# Nanobody substitutions against the toxin RelE

The target is the addiction module toxin RelE from Pseudomonadota: MSNFELAIHPGAEKEWSKLDGSIKRRFKEKLATERLINPRIAKDALRELPDCYKIKITTPQYRLIYHVNDQERILTILAVTTRDDVYDELRARLK

The starting nanobody, numbered sequentially, is: DVQLVESGGGLVQPGGSLRLSCAASGFTFSNYVMGWFRQAPGKEREFIGAINPSGRNVYYEVSEKGRFTISRDNSKNTLYLQMNSLRPEDTAVYYCAAKYIGDGLKVVKYWGQGTLVTVSS

The two are predicted to dock like this:
């Protein structure tokens, strides 16, 4: 396959659980329609974290950060946050 | 029981057009992302494109831009693929698929049985 499976880090699961349903729906649609099939979208790559990408929504502003494992074909949600300066937390979650 | 049944396949000349349909039953069609895939003999299954539940957003694989159009009619539980300017390399079995991400982020996927499209002189 061309499809990835979806996983979520425990910290991101807590952040996800706090989201309004409409925000969850918008992220789920983007994941299902696009990123679980073609997860490596160059314009959304995180510069300082290899194999990590973002999905951004703007009203309200949220970012969903995920990691791509090509060998296992797993996309792991690392964070759901309103900020773009969470690199230390993201590095800790990758371990 | 969930069923996805493709139809509309057949033999078509290069440069021709064909419209595929995928009739869905056994699940709430309007909640699902729907997609089209194809598999040519001896090749891996290839993603064509996908359409969100409302039908307002379509994502196409880059190689298929401009020739193929995905649409859906939620009142008829039917997914469509319009294929124009067909080429011999479009010869494949075409599959529809349904995808849903539940509240626990569990991915549910269903596949159709496929319909054969042959593009030949």
């Amino acid at each position: 396959m061309s499809n990835f499976e979806l996983a979520i880090h425990p910290g991101a699961e807590k952040e996800w659980s706090k989201l309004d349903g409409s925000i969850k729906r918008r992220f789920k649609e983007k994941l299902a329609t696009e990123r679980l099939i073609n997860p490596r979208i160059a314009k959304d790559a995180l510069r300082e974290l290899p194999d990590c990408y973002k999905i951004k929504i703007t009203t309200p502003q949220y970012r969903l950060i995920y990691h791509v494992n090509d060998q296992e074909r797993i996309l792991t949600i690392l964070a759901v946050t309103t900020r773009d300066d969470v690199y230390d937390e993201l590095r800790a979650r990758l371990k | 029981d969930v069923q996805l049944v493709e139809s509309g396949g057949g033999l078509v000349q290069p440069g021709g057009s064909l419209r595929l349909s995928c009739a869905a039953s056994g699940f709430t069609f309007s909640n699902y992302v729907m997609g089209w895939f194809r598999q040519a003999p001896g090749k891996e299954r290839e993603f064509i494109g996908a359409i969100n539940p409302s039908g307002r957003n379509v994502y196409y694989e880059v190689s298929e831009k401009g020739r193929f159009t995905i649409s859906r009619d939620n009142s008829k539980n039917t997914l469509y693929l319009q294929m124009n300017s067909l080429r011999p390399e479009d010869t494949a079995v075409y599959y529809c698929a349904a995808k849903y991400i539940g509240d626990g982020l569990k991915v549910v996927k269903y596949w159709g049985q496929g319909t054969l499209v042959t593009v030949s002189s």

All structures and binding outcomes here are computed, not measured.

## Candidate 1: N52L

In the binder's CDR2, N52 hydrogen-bonds to target E29. Does N52L raise predicted binding?

Result: It doesn't; it lowers it sharply. The variant cannot be reliably placed on RelE. Leucine may be a poor neighbour for charged E29, and the starting design remains the template.

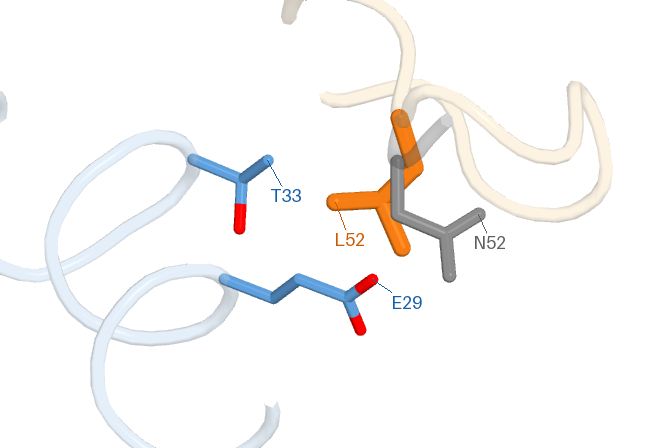
N52L near target E29 and T33, with the old side chain gray, the new one orange and target residues blue. In every panel, a dashed line is a polar contact in that particular model; the text follows the consensus of the predictions, so the two can differ.

## Candidate 2: I101Q and K109S

In CDR3, I101 contacts target L6, K28, L31 and A32, with a backbone hydrogen bond to K28, while K109 forms a salt bridge with target E5. Does I101Q with K109S improve on the template?

Result: No, predicted binding declines steeply, and no dependable complex emerges. Polar glutamine probably suits the largely hydrophobic patch badly, though neither substitution is isolated.

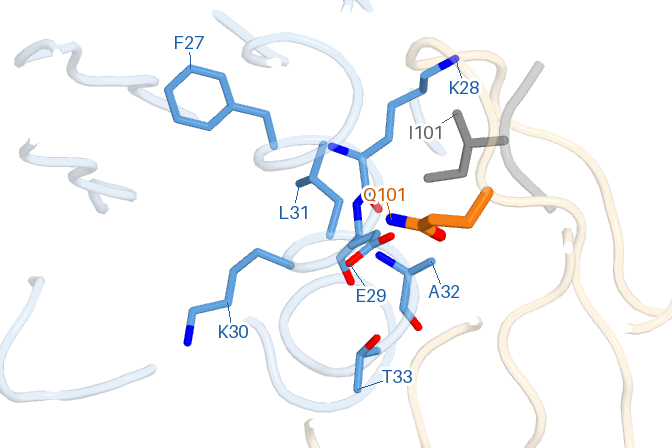
I101Q, overlaid on the template's pose, near target K28, L31 and A32.

## Candidate 3: N57D and K109E

N57 in CDR2 has no lasting target contact, and K109 pairs with target E5. What do N57D and K109E mean for binding?

Result: Enhanced predicted binding, making this the new template. D57 stays out of contact, and E109 hydrogen-bonds to target N3. The salt bridge goes, as do binder N52's bond to target E29 and binder L105's contact with target K28. The new bond may compensate, but the contacts do not clearly explain the gain.

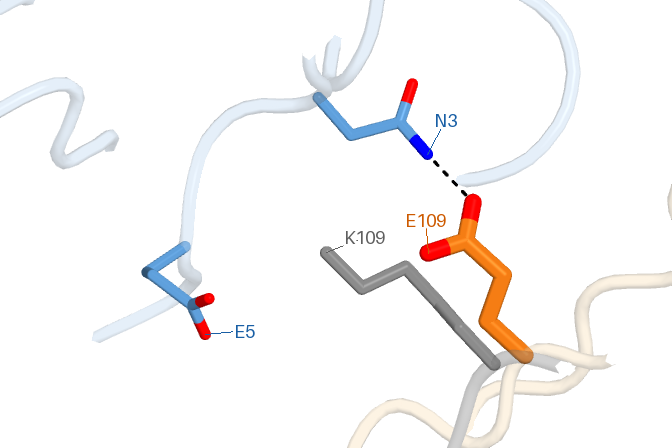
K109E beside target N3 and E5.

## Candidate 4: K99G

K99 in CDR3 hydrogen-bonds to target N3 and rests against target A32. Does K99G strengthen predicted binding?

Result: It doesn't; it greatly weakens it, leaving the binding mode uncertain. Glycine has neither lysine's amine nor its long carbon chain, so both interactions are probably lost.

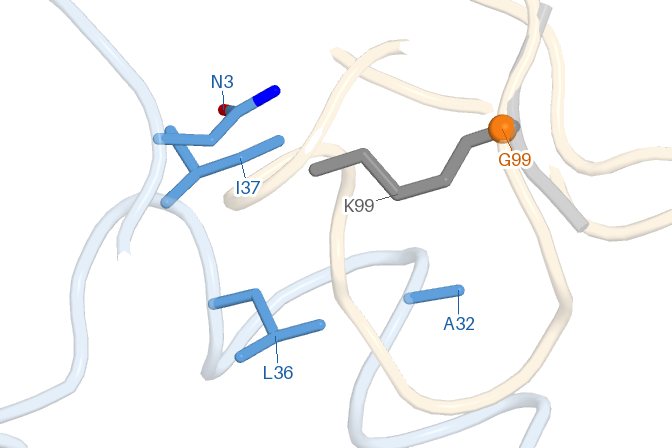
K99G, overlaid on the template's pose, near target N3 and A32.

## Candidate 5: A50L and L105K

A50 in CDR2 sits against target T33, and L105 in CDR3 against target L6, I8 and W16. Is A50L with L105K an improvement on the template?

Result: No, predicted binding falls far, with no reliable placement. Leucine may crowd T33, and lysine would bring a charge into a hydrophobic patch; either could be responsible.

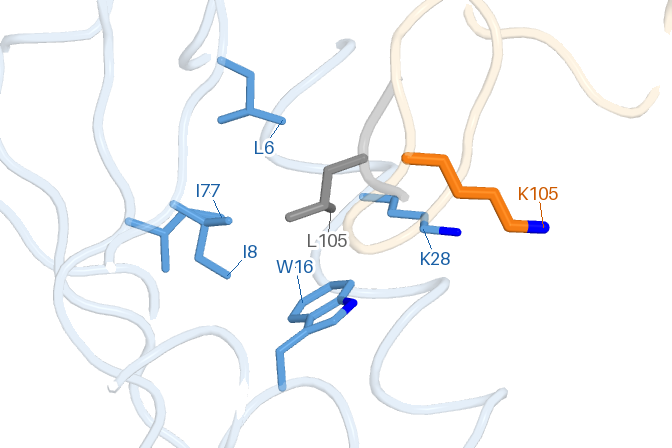
L105K, overlaid on the template's pose, near target L6, I8 and W16.

## Candidate 6: V33Q and G102W

V33 in CDR1 touches target A32 and T33, and G102 in CDR3 makes a backbone hydrogen bond to target K28. How do V33Q and G102W affect binding?

Result: Greatly reduced predicted binding. The complex is too uncertain to show contacts. Glutamine's polarity or tryptophan's bulk could disturb the fit.

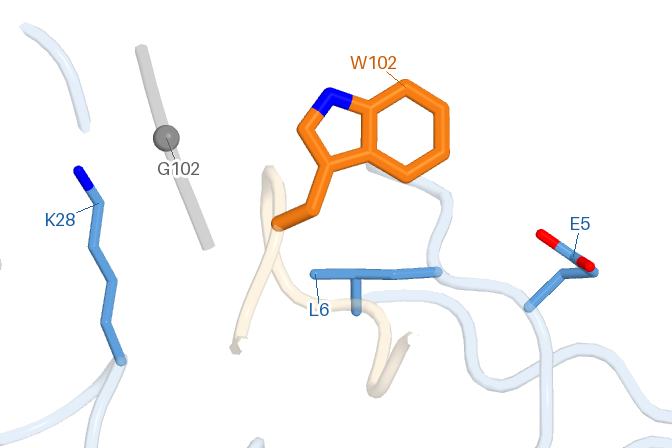
G102W, overlaid on the template's pose, near target E5, L6 and K28.

## Candidate 7: A50L

Binder A50 meets target T33 with only a methyl group. Does A50L alone raise predicted binding?

Result: It doesn't; it lowers it sharply, although L50 reaches both target T33 and I37. The space probably suits a small residue, so the extra contact may come at the price of crowding.

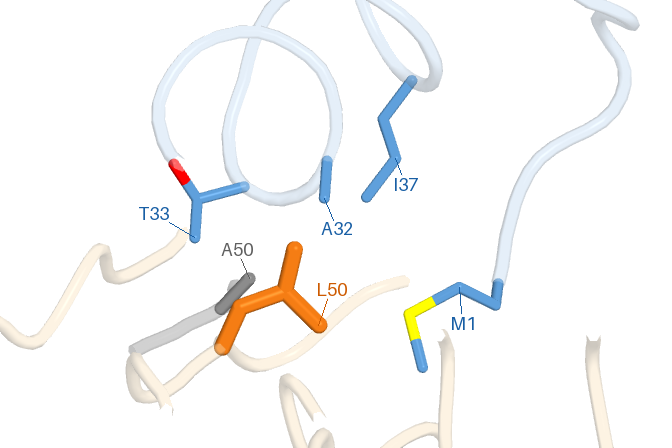
A50L beside target T33 and I37.

## Candidate 8: Y59F and K99G

Y59 in CDR2 lies against target E34 and N38 and hydrogen-bonds to the latter, while binder K99 engages target N3 and A32. Does Y59F with K99G improve on the template?

Result: No, predicted binding declines heavily, and the arrangement is unresolved. Phenylalanine lacks tyrosine's hydroxyl, but K99G alone already causes a large drop, so the hydroxyl's worth is unknown.

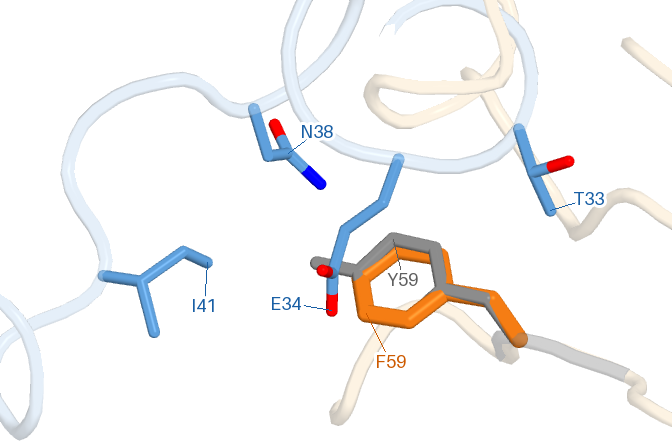
Y59F, overlaid on the template's pose, near target E34 and N38.

## Candidate 9: L105G

Binder L105 nestles among target L6, I8 and W16. What is the consequence of L105G?

Result: Much reduced predicted binding, without a trustworthy pose. Removing the side chain probably leaves this hydrophobic patch unfilled and may loosen CDR3.

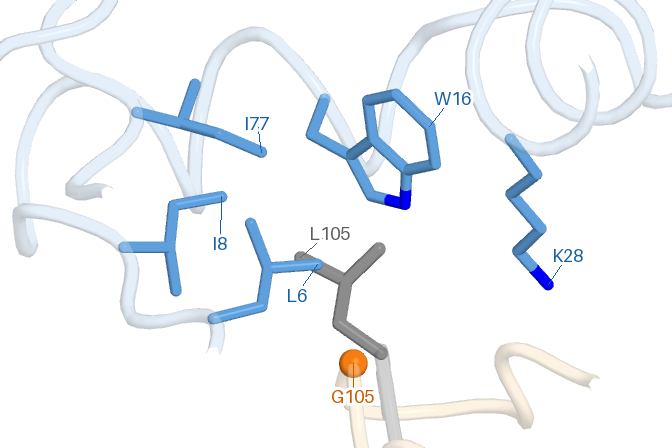
L105G near target L6, I8 and W16.

## Candidate 10: A50L and L105Q

The template's A50 touches target T33, and its L105 touches target L6, I8 and W16. Do A50L and L105Q raise predicted binding?

Result: They don't; they lower it greatly, and no clear binding mode appears. Glutamine's amide is likely costly to bury, but A50L is damaging enough by itself to obscure that effect.

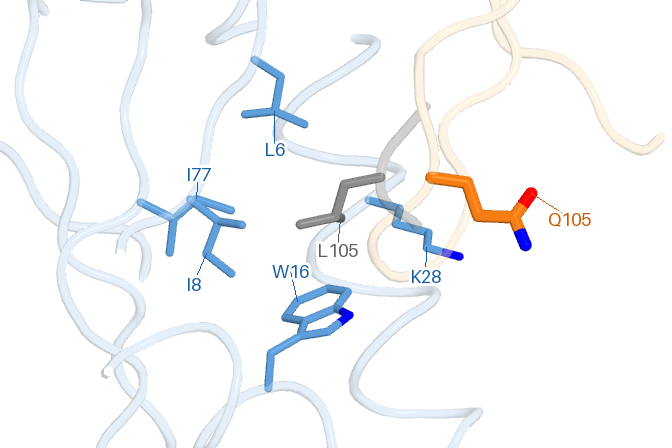
L105Q, overlaid on the template's pose, near target L6, I8 and W16.

## Candidate 11: G102S

Binder G102 has a backbone hydrogen bond to target K28. Does the G102S version improve on the template?

Result: Yes, predicted binding improves, and this becomes the template. S102 only grazes K28, but binder D103 gains a backbone hydrogen bond to target W16 and contact with target K24, and binder N52 regains its bond to target E29. Serine, small yet less flexible than glycine, may settle the loop into a better shape.

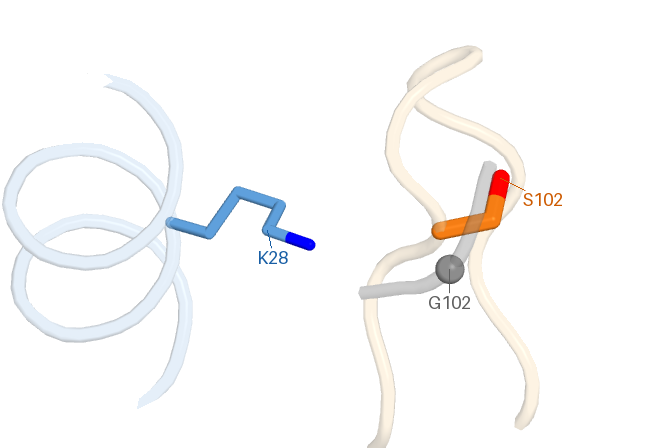
G102S beside target K28.

## Candidate 12: K99V and L105G

Binder K99 engages target N3 and A32, and binder L105 now contacts target L6, I8, W16 and I77. What follows from K99V with L105G?

Result: Sharply reduced predicted binding. G105 merely brushes L6, while binder V99, F37, A97 and E109 meet target M1. Contacts with target N3, K24 and L31 disappear. The shift toward M1 apparently cannot replace what is lost.

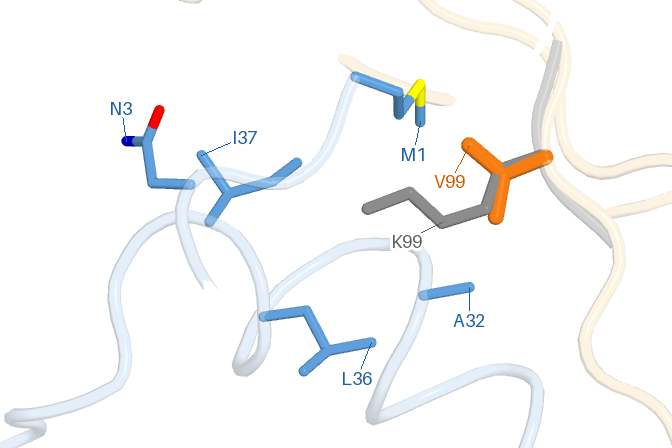
K99V near target M1, N3 and A32.

## Candidate 13: V107Y

V107 in CDR3 leans on target L6. Does V107Y increase predicted binding?

Result: It doesn't; it cuts it severely. Y107 leaves L6 to contact target N3 and L36, hydrogen-bonding to N3, and binder K99 loses target A32. The large ring probably disrupts packing that matters more than the added bond.

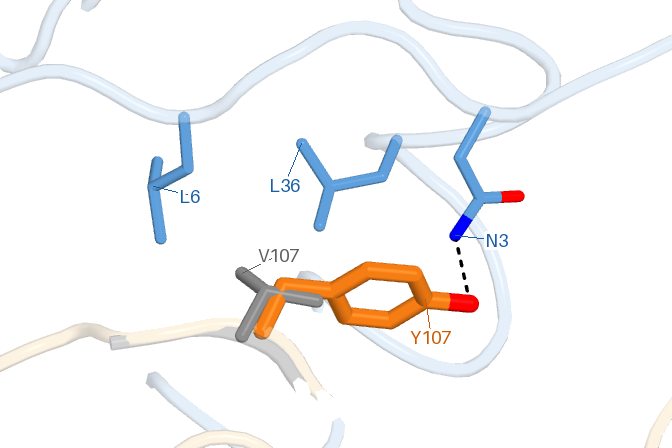
V107Y among target N3, L6 and L36.

## Candidate 14: R56S and V108T

Neither R56 in CDR2 nor V108 in CDR3 consistently touches RelE. Does R56S with V108T improve on the template?

Result: Yes, predicted binding improves, and both substitutions join the template. Neither new residue makes a lasting target contact, so the contacts leave the gain unexplained.

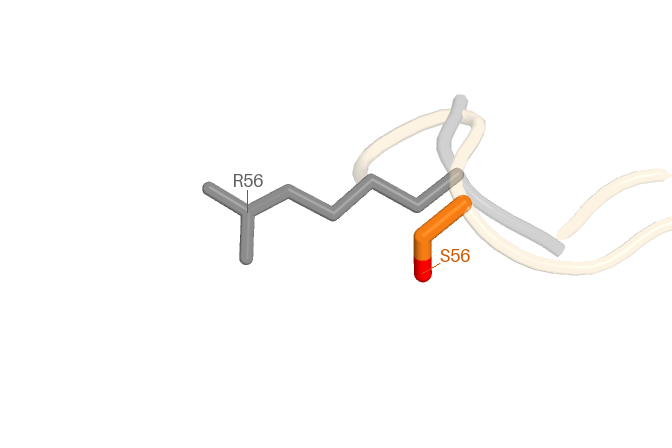
R56S, with no target residue close enough to draw.

## Candidate 15: D103E and L105I

D103 in CDR3 has a salt bridge to target K28, contact with K24 and a backbone hydrogen bond to W16. Binder L105 meets target L6, I8, W16 and I77. How do D103E and L105I affect binding?

Result: Reduced predicted binding. E103 only skims W16 and K28, and I105 keeps just L6 and W16. Charge and hydrophobicity are preserved, suggesting that length or branching matters at one or both positions.

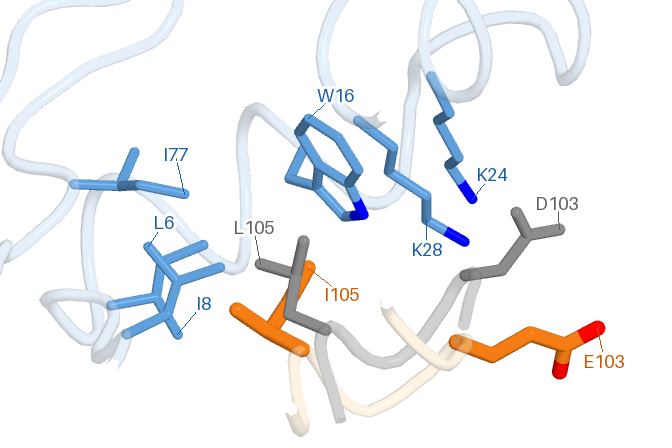
L105I and D103E near target L6, I8, W16, K24, K28 and I77.

## Candidate 16: I51L and D103W

I51 in CDR2 has no persistent target contact, while binder D103 engages target W16, K24 and K28. Do I51L and D103W raise predicted binding?

Result: They don't; they lower it steeply. L51 stays out of contact, and W103 lies against target G21 and K24, without the salt bridge or backbone bond. Those losses are the likelier cause, though I51L may contribute.

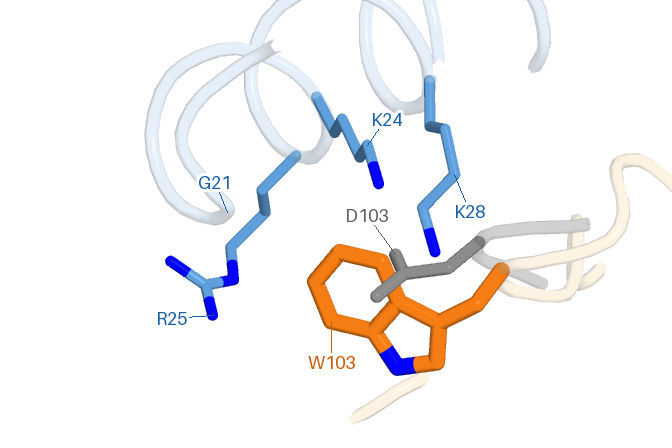
D103W near target G21, K24 and K28.

## What RelE wants from a binder

The best design is candidate 14, which carries R56S, N57D, G102S, V108T and K109E and is predicted to bind far better than the start.

Its sequence is: DVQLVESGGGLVQPGGSLRLSCAASGFTFSNYVMGWFRQAPGKEREFIGAINPSGSDVYYEVSEKGRFTISRDNSKNTLYLQMNSLRPEDTAVYYCAAKYISDGLKVTEYWGQGTLVTVSS

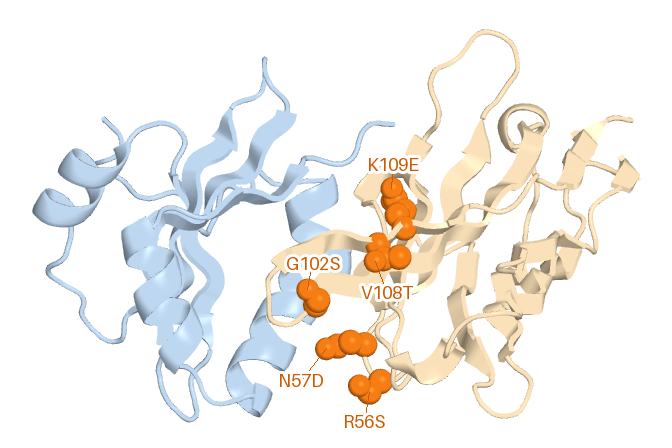
The final complex, with the target pale blue, the binder pale orange and side chains that differ from the start as orange spheres.

The predictions favor an aliphatic core in CDR3: I101 against target L6, K28, L31 and A32, L105 against target L6, I8, W16 and I77, and a compact V107 on target L6. Around it they favor polar partners, with D103 pairing with target K28, and K99 and E109 bonding to target N3. Serine is preferred to glycine at binder position 102.

In CDR2, the predictions favor a small A50 against target T33 and a polar N52 beside target E29. Binder Y59 and framework E61 bond to target N38, and framework aromatics cover target M1 and I37, though their individual contributions are untested.

The clearest changes to avoid are stripping the side chain from binder K99 or L105, adding bulk at 50 or 107, and putting leucine at 52. Even chemically similar replacements at 103 and 105 are disfavored when made together, and an extra contact does not guarantee better predicted binding.